# Nanobody substitutions against an SCP2 domain-containing protein

This site on an SCP2 domain-containing protein from Pseudomonadota posed a mixed chemical problem. Nonpolar side chains lay among loops carrying charges and exposed backbone groups, so a binder had to cover greasy surface without stranding polar atoms. The structures here were modelled, and the outcomes came from computed assessments of the interface, not from measured affinities.

Target sequence: MSLHPELAEHIEQAFPGRLAAPPQVAQDALTLILDNGVMLTVHYAAEDAYSLRWRTGLGPDAAEMGIDTAPTHPELATAPNHLHLDDGRVVPDPVTRVGANAAANLAALVEALLHDPLMKDKTA

Starting nanobody (VHH): EVQLVESGGGVVQPGGSLRLSCAASGFTFDSDTMYWYRQAAGIERELIASINRRGRTYYVDSVKGRFTISRDNSENTMYLQMNSLRAEDTGLYYCAKLNFEAVDNLFEDTDELAVWGQGTLVTVSS

A model of the two together, with the target as the first chain:
């Protein structure tokens, strides 16, 4: 059973009028398009295994960022989860917590993306 | 075939007004969010406004209060009313929609994520 249909319903209820389209649930992903042009792809396999990637807009040069749980950065304070910045740096994840409720993690990310798609306030 | 055709661009003095149109065909227009982007010389395309299927609008700060996006679903047409135009509004104006066949690949073939019109040129000069 995929988490994505329940996550889609939760986000629609939590952010009424902030989505540019209904959430798109595909085989193993959820795509969210926000009214500020952010396009977010959600791959949520388990509460400790997810990849949350976004673009800041539709244009070909939009910034690309993401949060994932791959164990490739064990030195970071939030390992395994970490944030890939638009300039290629990898930093501690300021938004999600591995093992937290998936809907809560996703809602926190959507809230952050509505205000600060580049995560400038949450990173230094 | 999905097509978006912009019109209404032209030359106008600062403080003037223009109304752009985006005629759409080849998809269910009333189900899609529509976007206006602009591109000044040497700059990436920037979002300026969007309107969703229920008419809710979004604007970037630089155009709020001056530009109004609207749609007429019976005519499959989106509009951009531009008032109080400034020199920095000069550029090529594109309408766009998401290509939902590409949603599984937001990070591959990124030039296929949206369908774009050919653009209509707006020049604001005295």

Numbering runs sequentially along each chain, and residues belong to the binder unless assigned to the target. Each design was compared with the working design, meaning the best one up to that point.

## N to M at position 52

Changing N to M at position 52 in CDR2 left predicted binding essentially unchanged. N52 had only grazed target L19, whereas methionine rested against target G17. Elsewhere, L98 lost contact with target L58, perhaps offsetting that gain. The working design kept N52.

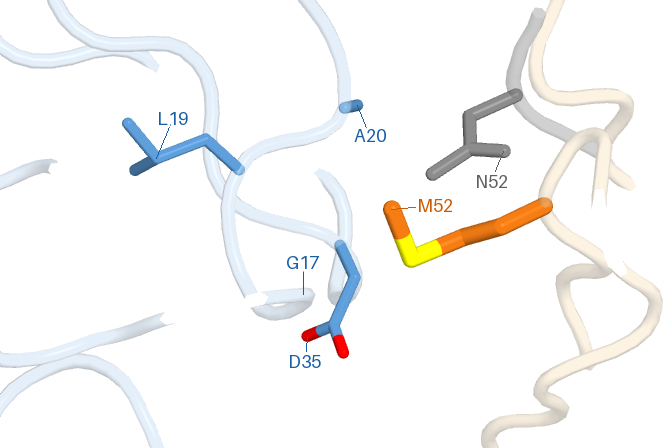
N to M at position 52, with the old side chain gray, the new one orange, and target G17, L19, A20 and D35 blue. Throughout, dashed lines are the polar contacts of just the one model drawn; the text counts only contacts that most of the models share.

## Y to L at position 35

Predicted binding was sharply reduced by Y to L at position 35 in CDR1. The tyrosine had lain against target L58, and the variant could not be placed reliably. Leucine is also hydrophobic, so the ring's reach or shape probably mattered.

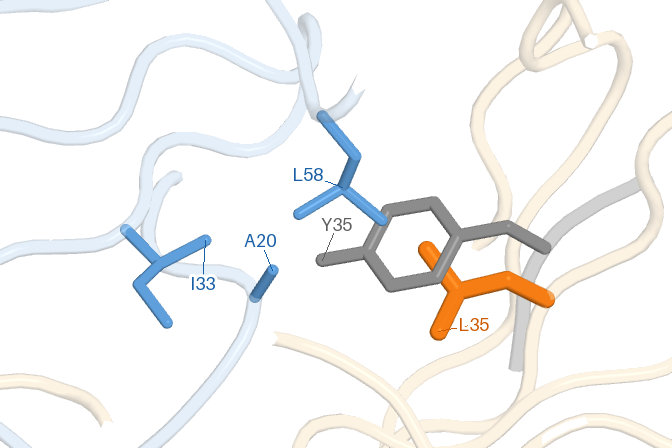
Y to L at position 35, with target A20, I33 and L58.

## T to M at position 33, L to S at position 106

Together, T to M at position 33 in CDR1 and L to S at position 106 in CDR3 reduced predicted binding. T33 had touched target A20 and hydrogen-bonded to its backbone, while L106 had met target M39. No dependable pose emerged. Losing either the hydroxyl or the nonpolar contact could have been responsible.

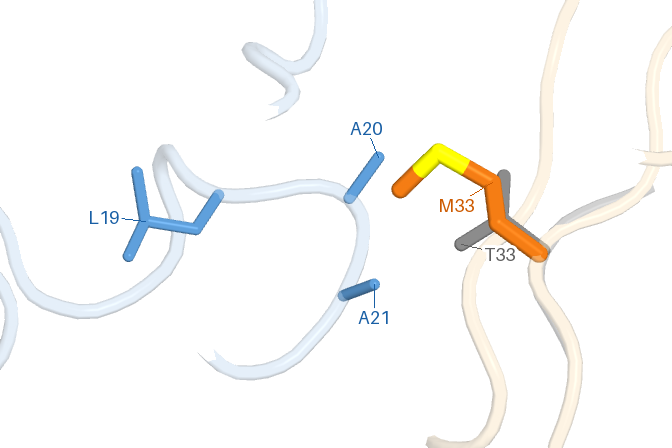
T to M at position 33, overlaid on the earlier pose, with target L19, A20 and A21.

## T to S at position 33, V to D at position 103

Pairing T to S at position 33 with V to D at position 103 in CDR3 reduced predicted binding and left the pose uncertain. Serine retained a hydroxyl but lacked threonine's methyl group. V103 had only brushed target T31, although a charge there might have been costly to shield from water. The two effects could not be separated.

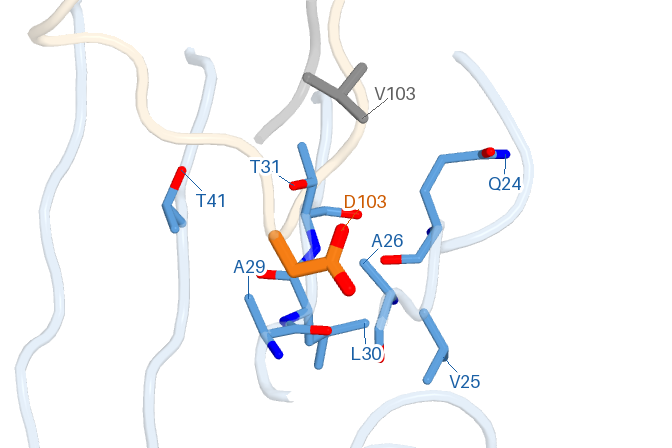
V to D at position 103, overlaid on the earlier pose, with target residues including Q24, A26 and T31.

## R to H at position 56, D to E at position 104

With R to H at position 56 in CDR2 and D to E at position 104 in CDR3, predicted binding improved. Histidine preserved arginine's packing and backbone hydrogen bond with target G17 and, being mostly neutral, plausibly relieved repulsion from target R18. D104 had skimmed target A26, while E104 found no consistent partner. Neither substitution was tested alone, and both entered the working design.

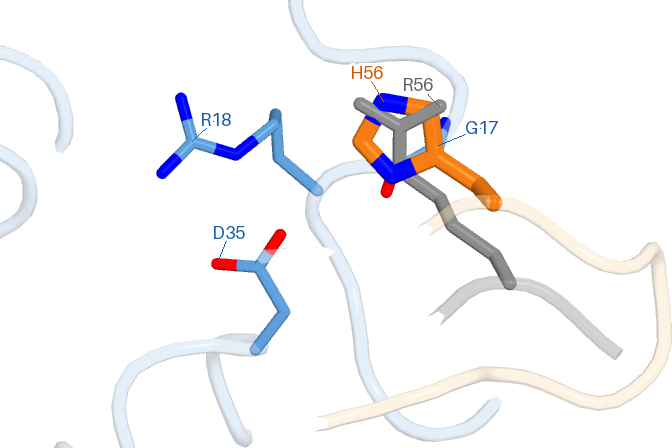
R to H at position 56, with target G17, R18 and D35.

## F to V at position 107

Substituting F to V at position 107 in CDR3 improved predicted binding. Phenylalanine had contacted target R53, W54, R55 and E64, yet valine made no lasting contact, and the binder shifted. N52 gained a hydrogen bond to target D35, Y35 reached target G37, and L98 met target A20. Meanwhile, T33 let go of target A20, and L47 of target N36.

The bulky ring may have held the binder in a less favorable position despite its own contacts. V107 was carried forward.

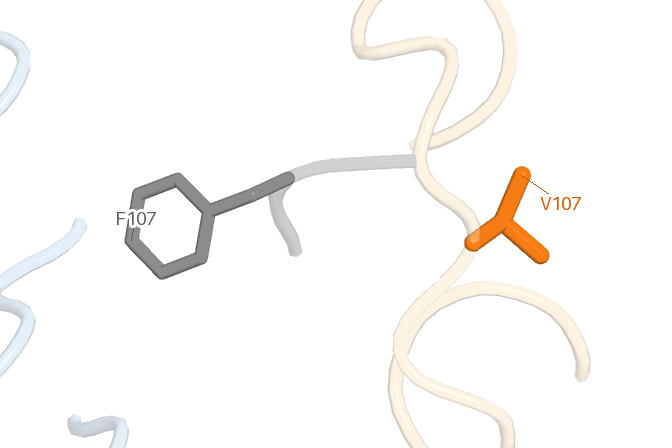
F to V at position 107, with the old binder overlaid on the new pose and no target residue close enough to draw.

## Y to R at position 58

The design with Y to R at position 58 in CDR2 had greatly reduced predicted binding. Tyrosine had rested against target N36 and P117, and arginine yielded no trustworthy pose. A flexible, charged chain was probably a poor replacement for an aromatic face beside proline.

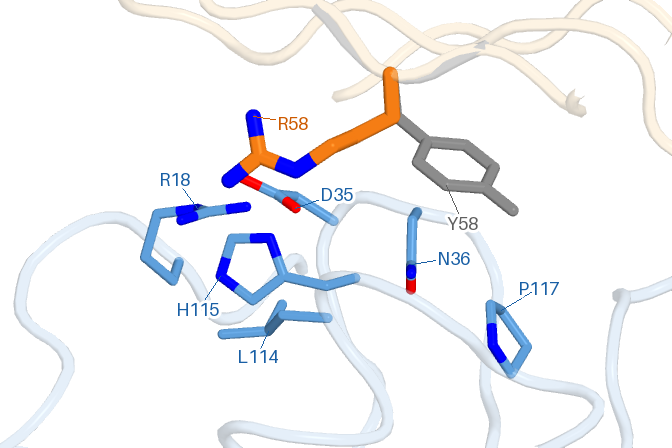
Y to R at position 58, overlaid on the earlier pose, with target residues including R18, N36 and P117.

## A to L at position 114

Predicted binding improved greatly with A to L at position 114 in CDR3. Both residues contacted target L58, but the larger leucine could plausibly bury more of that nonpolar side chain.

The surrounding contacts also rearranged. Y37 moved its hydrogen bond from the backbone of target L58 to that of target G57, L47 met the same glycine, and E44 reached target P60. Y35 lost target G37, and L98 lost target L58. The substitution joined the working design.

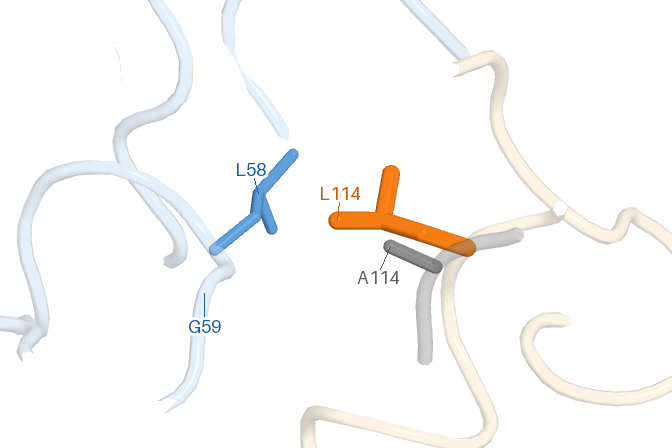
A to L at position 114, with target L58 and G59.

## Y to H at position 58

Changing Y to H at position 58 reduced predicted binding. Histidine still touched target N36 and P117, so the local contacts did not explain the result. Elsewhere, Y35 lost target L58 and H56 lost target R18, suggesting that the smaller, more polar ring seated the binder differently.

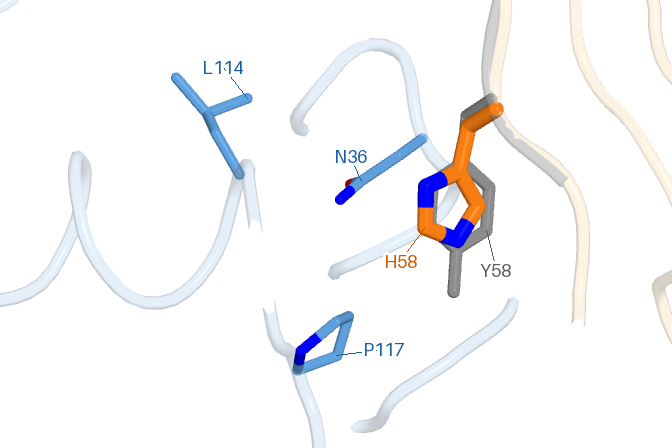
Y to H at position 58, with target N36, L114 and P117.

## S to H at position 50, L to M at position 114

Combining S to H at position 50 in CDR2 with L to M at position 114 strongly reduced predicted binding. S50 had hydrogen-bonded to the backbone of target D35, and L114 had sat against target L58. Histidine may have crowded the first site, or methionine fitted the second poorly, but no reliable pose was available to check.

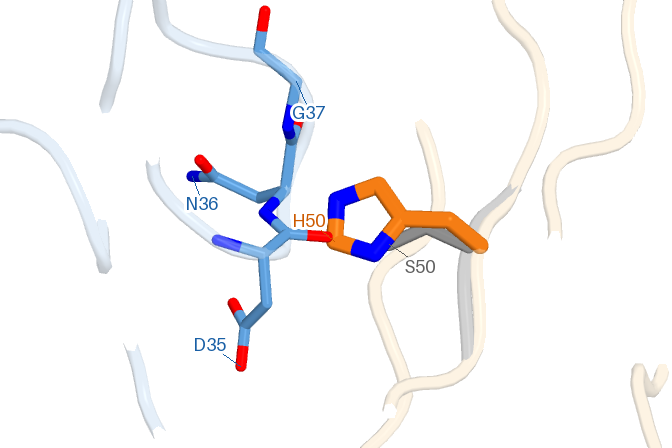
S to H at position 50, overlaid on the earlier pose, with target D35, N36 and G37.

## Y to A at position 58

For Y to A at position 58, predicted binding was reduced. Alanine kept the contact with target N36 but no longer reached target P117, and Y37 stopped packing against target G57. This supported a role for tyrosine in spanning the asparagine and proline.

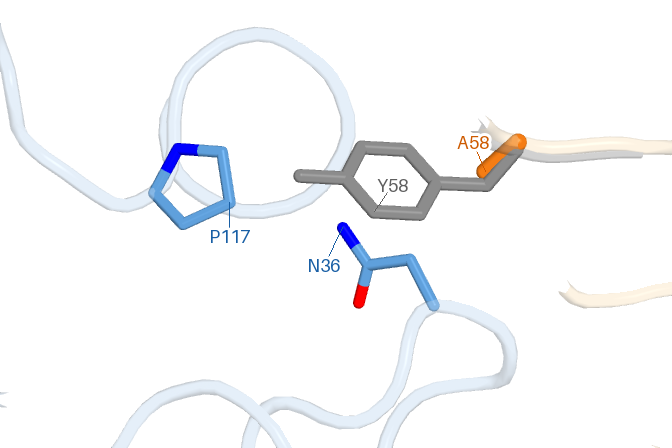
Y to A at position 58, with target N36 and P117.

## L to I at positions 98 and 106

Two CDR3 substitutions, L to I at position 98 and L to I at position 106, greatly reduced predicted binding. Residue 98 kept target I33 but traded target A20 for target L58, while residue 106 lost target Q24. Y37 switched its backbone hydrogen bond from target G57 to target G59, W116 gained target P60, and E44 lost target D61.

Isoleucine branches closer to the backbone than leucine, so shape was the likely cause, at either position or both.

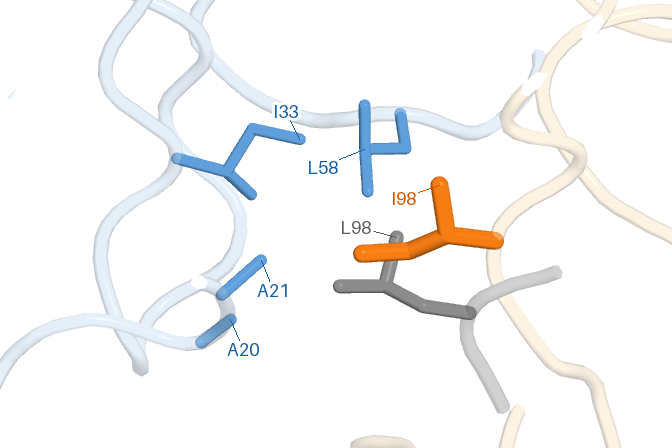
L to I at position 98, with target A20, A21, I33 and L58.

## S to Y at position 50, D to M at position 111

After S to Y at position 50 and D to M at position 111 in CDR3, predicted binding was much reduced, with no convincing pose. D111 had scarcely reached target P60. A large ring in place of the serine bonded to target D35 seemed the likelier problem, though it was not tested alone.

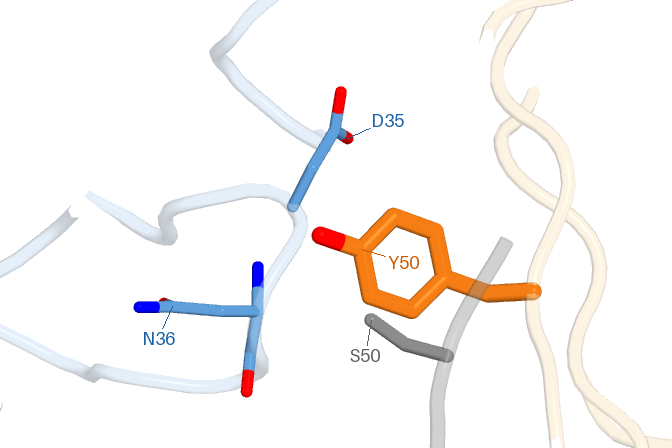
S to Y at position 50, with target D35 and N36.

## S to N at position 50, Y to I at position 58

Introducing S to N at position 50 and Y to I at position 58 severely reduced predicted binding, and the complex could not be modelled with confidence. The pair replaced both the serine bonded to target D35 and the ring against target N36 and P117, possibly disturbing adjacent holds on one loop.

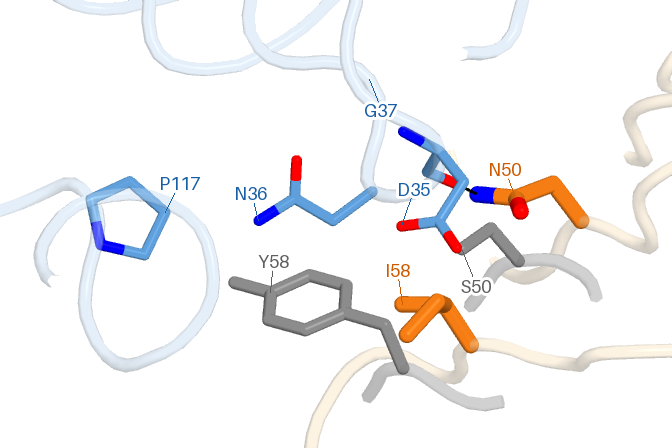
S to N at position 50 and Y to I at position 58, with target D35, N36, G37 and P117.

## T to S at position 33

On its own, T to S at position 33 reduced predicted binding. Threonine now rested on target D35, whereas serine only grazed target A20 and D35, suggesting that the methyl group filled useful space. Y35 lost target L58, and Y37 lost target G57. New contacts from Y37 and L98 to target L58, and a hydrogen bond from T110 to target R55, apparently did not compensate.

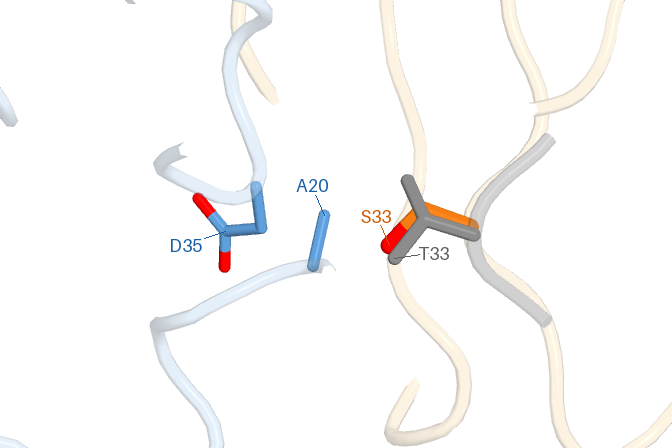
T to S at position 33, with target A20 and D35.

## L to Y at position 113

With L to Y at position 113 in CDR3, predicted binding was about the same. Either side chain lay against target M39, suggesting some tolerance for shape. Y37 exchanged target G57 for the backbone of target L58, L106 gained target T31, and Y35 lost target L58. The working design kept L113.

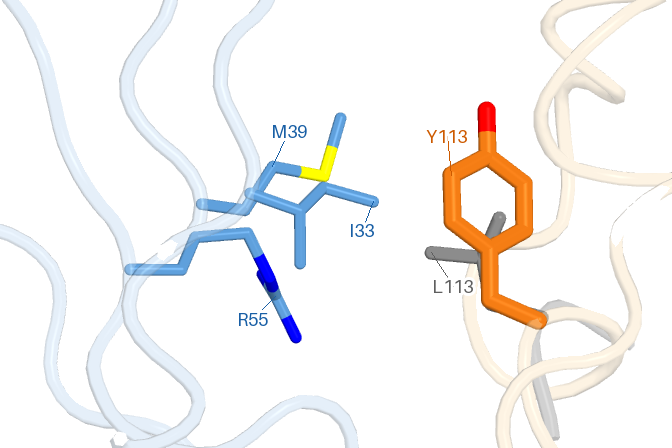
L to Y at position 113, with target I33, M39 and R55.

## The resulting design

The best design overall carried R to H at position 56, D to E at position 104, F to V at position 107 and A to L at position 114. Its predicted binding was greatly improved over the start, and its interface was modelled with confidence.

Final sequence: EVQLVESGGGVVQPGGSLRLSCAASGFTFDSDTMYWYRQAAGIERELIASINRRGHTYYVDSVKGRFTISRDNSENTMYLQMNSLRAEDTGLYYCAKLNFEAVENLVEDTDELLVWGQGTLVTVSS

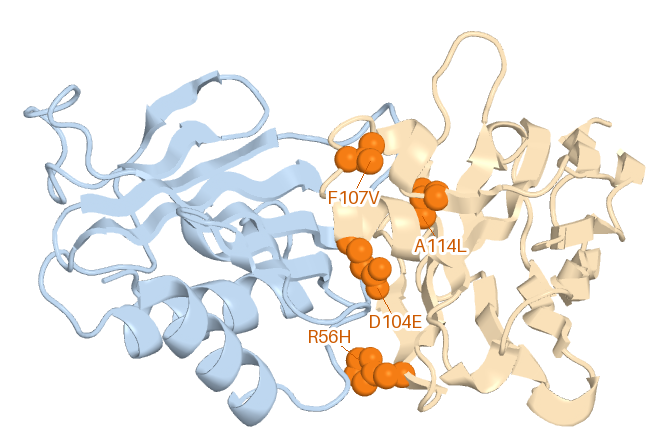
The whole final complex, with the target pale blue, the binder pale orange, and side chains that differ from the start as orange spheres.

## What this target wants from a binder

The predictions favored nonpolar cover for target L58, with leucine at position 114 and tyrosine at 35. Around target D35 and N36, they favored threonine at 33 and tyrosine at 58, which also reached target P117. A small hydrogen-bonding serine at 50 and leucines at 98 and 106 appeared preferable, as did a mostly neutral residue at 56 beside target R18, although that evidence came from paired substitutions.

The predictions argued against phenylalanine at 107 and against replacing the tyrosines at 35 and 58. More tentatively, they disfavored bulk at 50, positive charge at 56, and treating isoleucine as interchangeable with leucine in CDR3.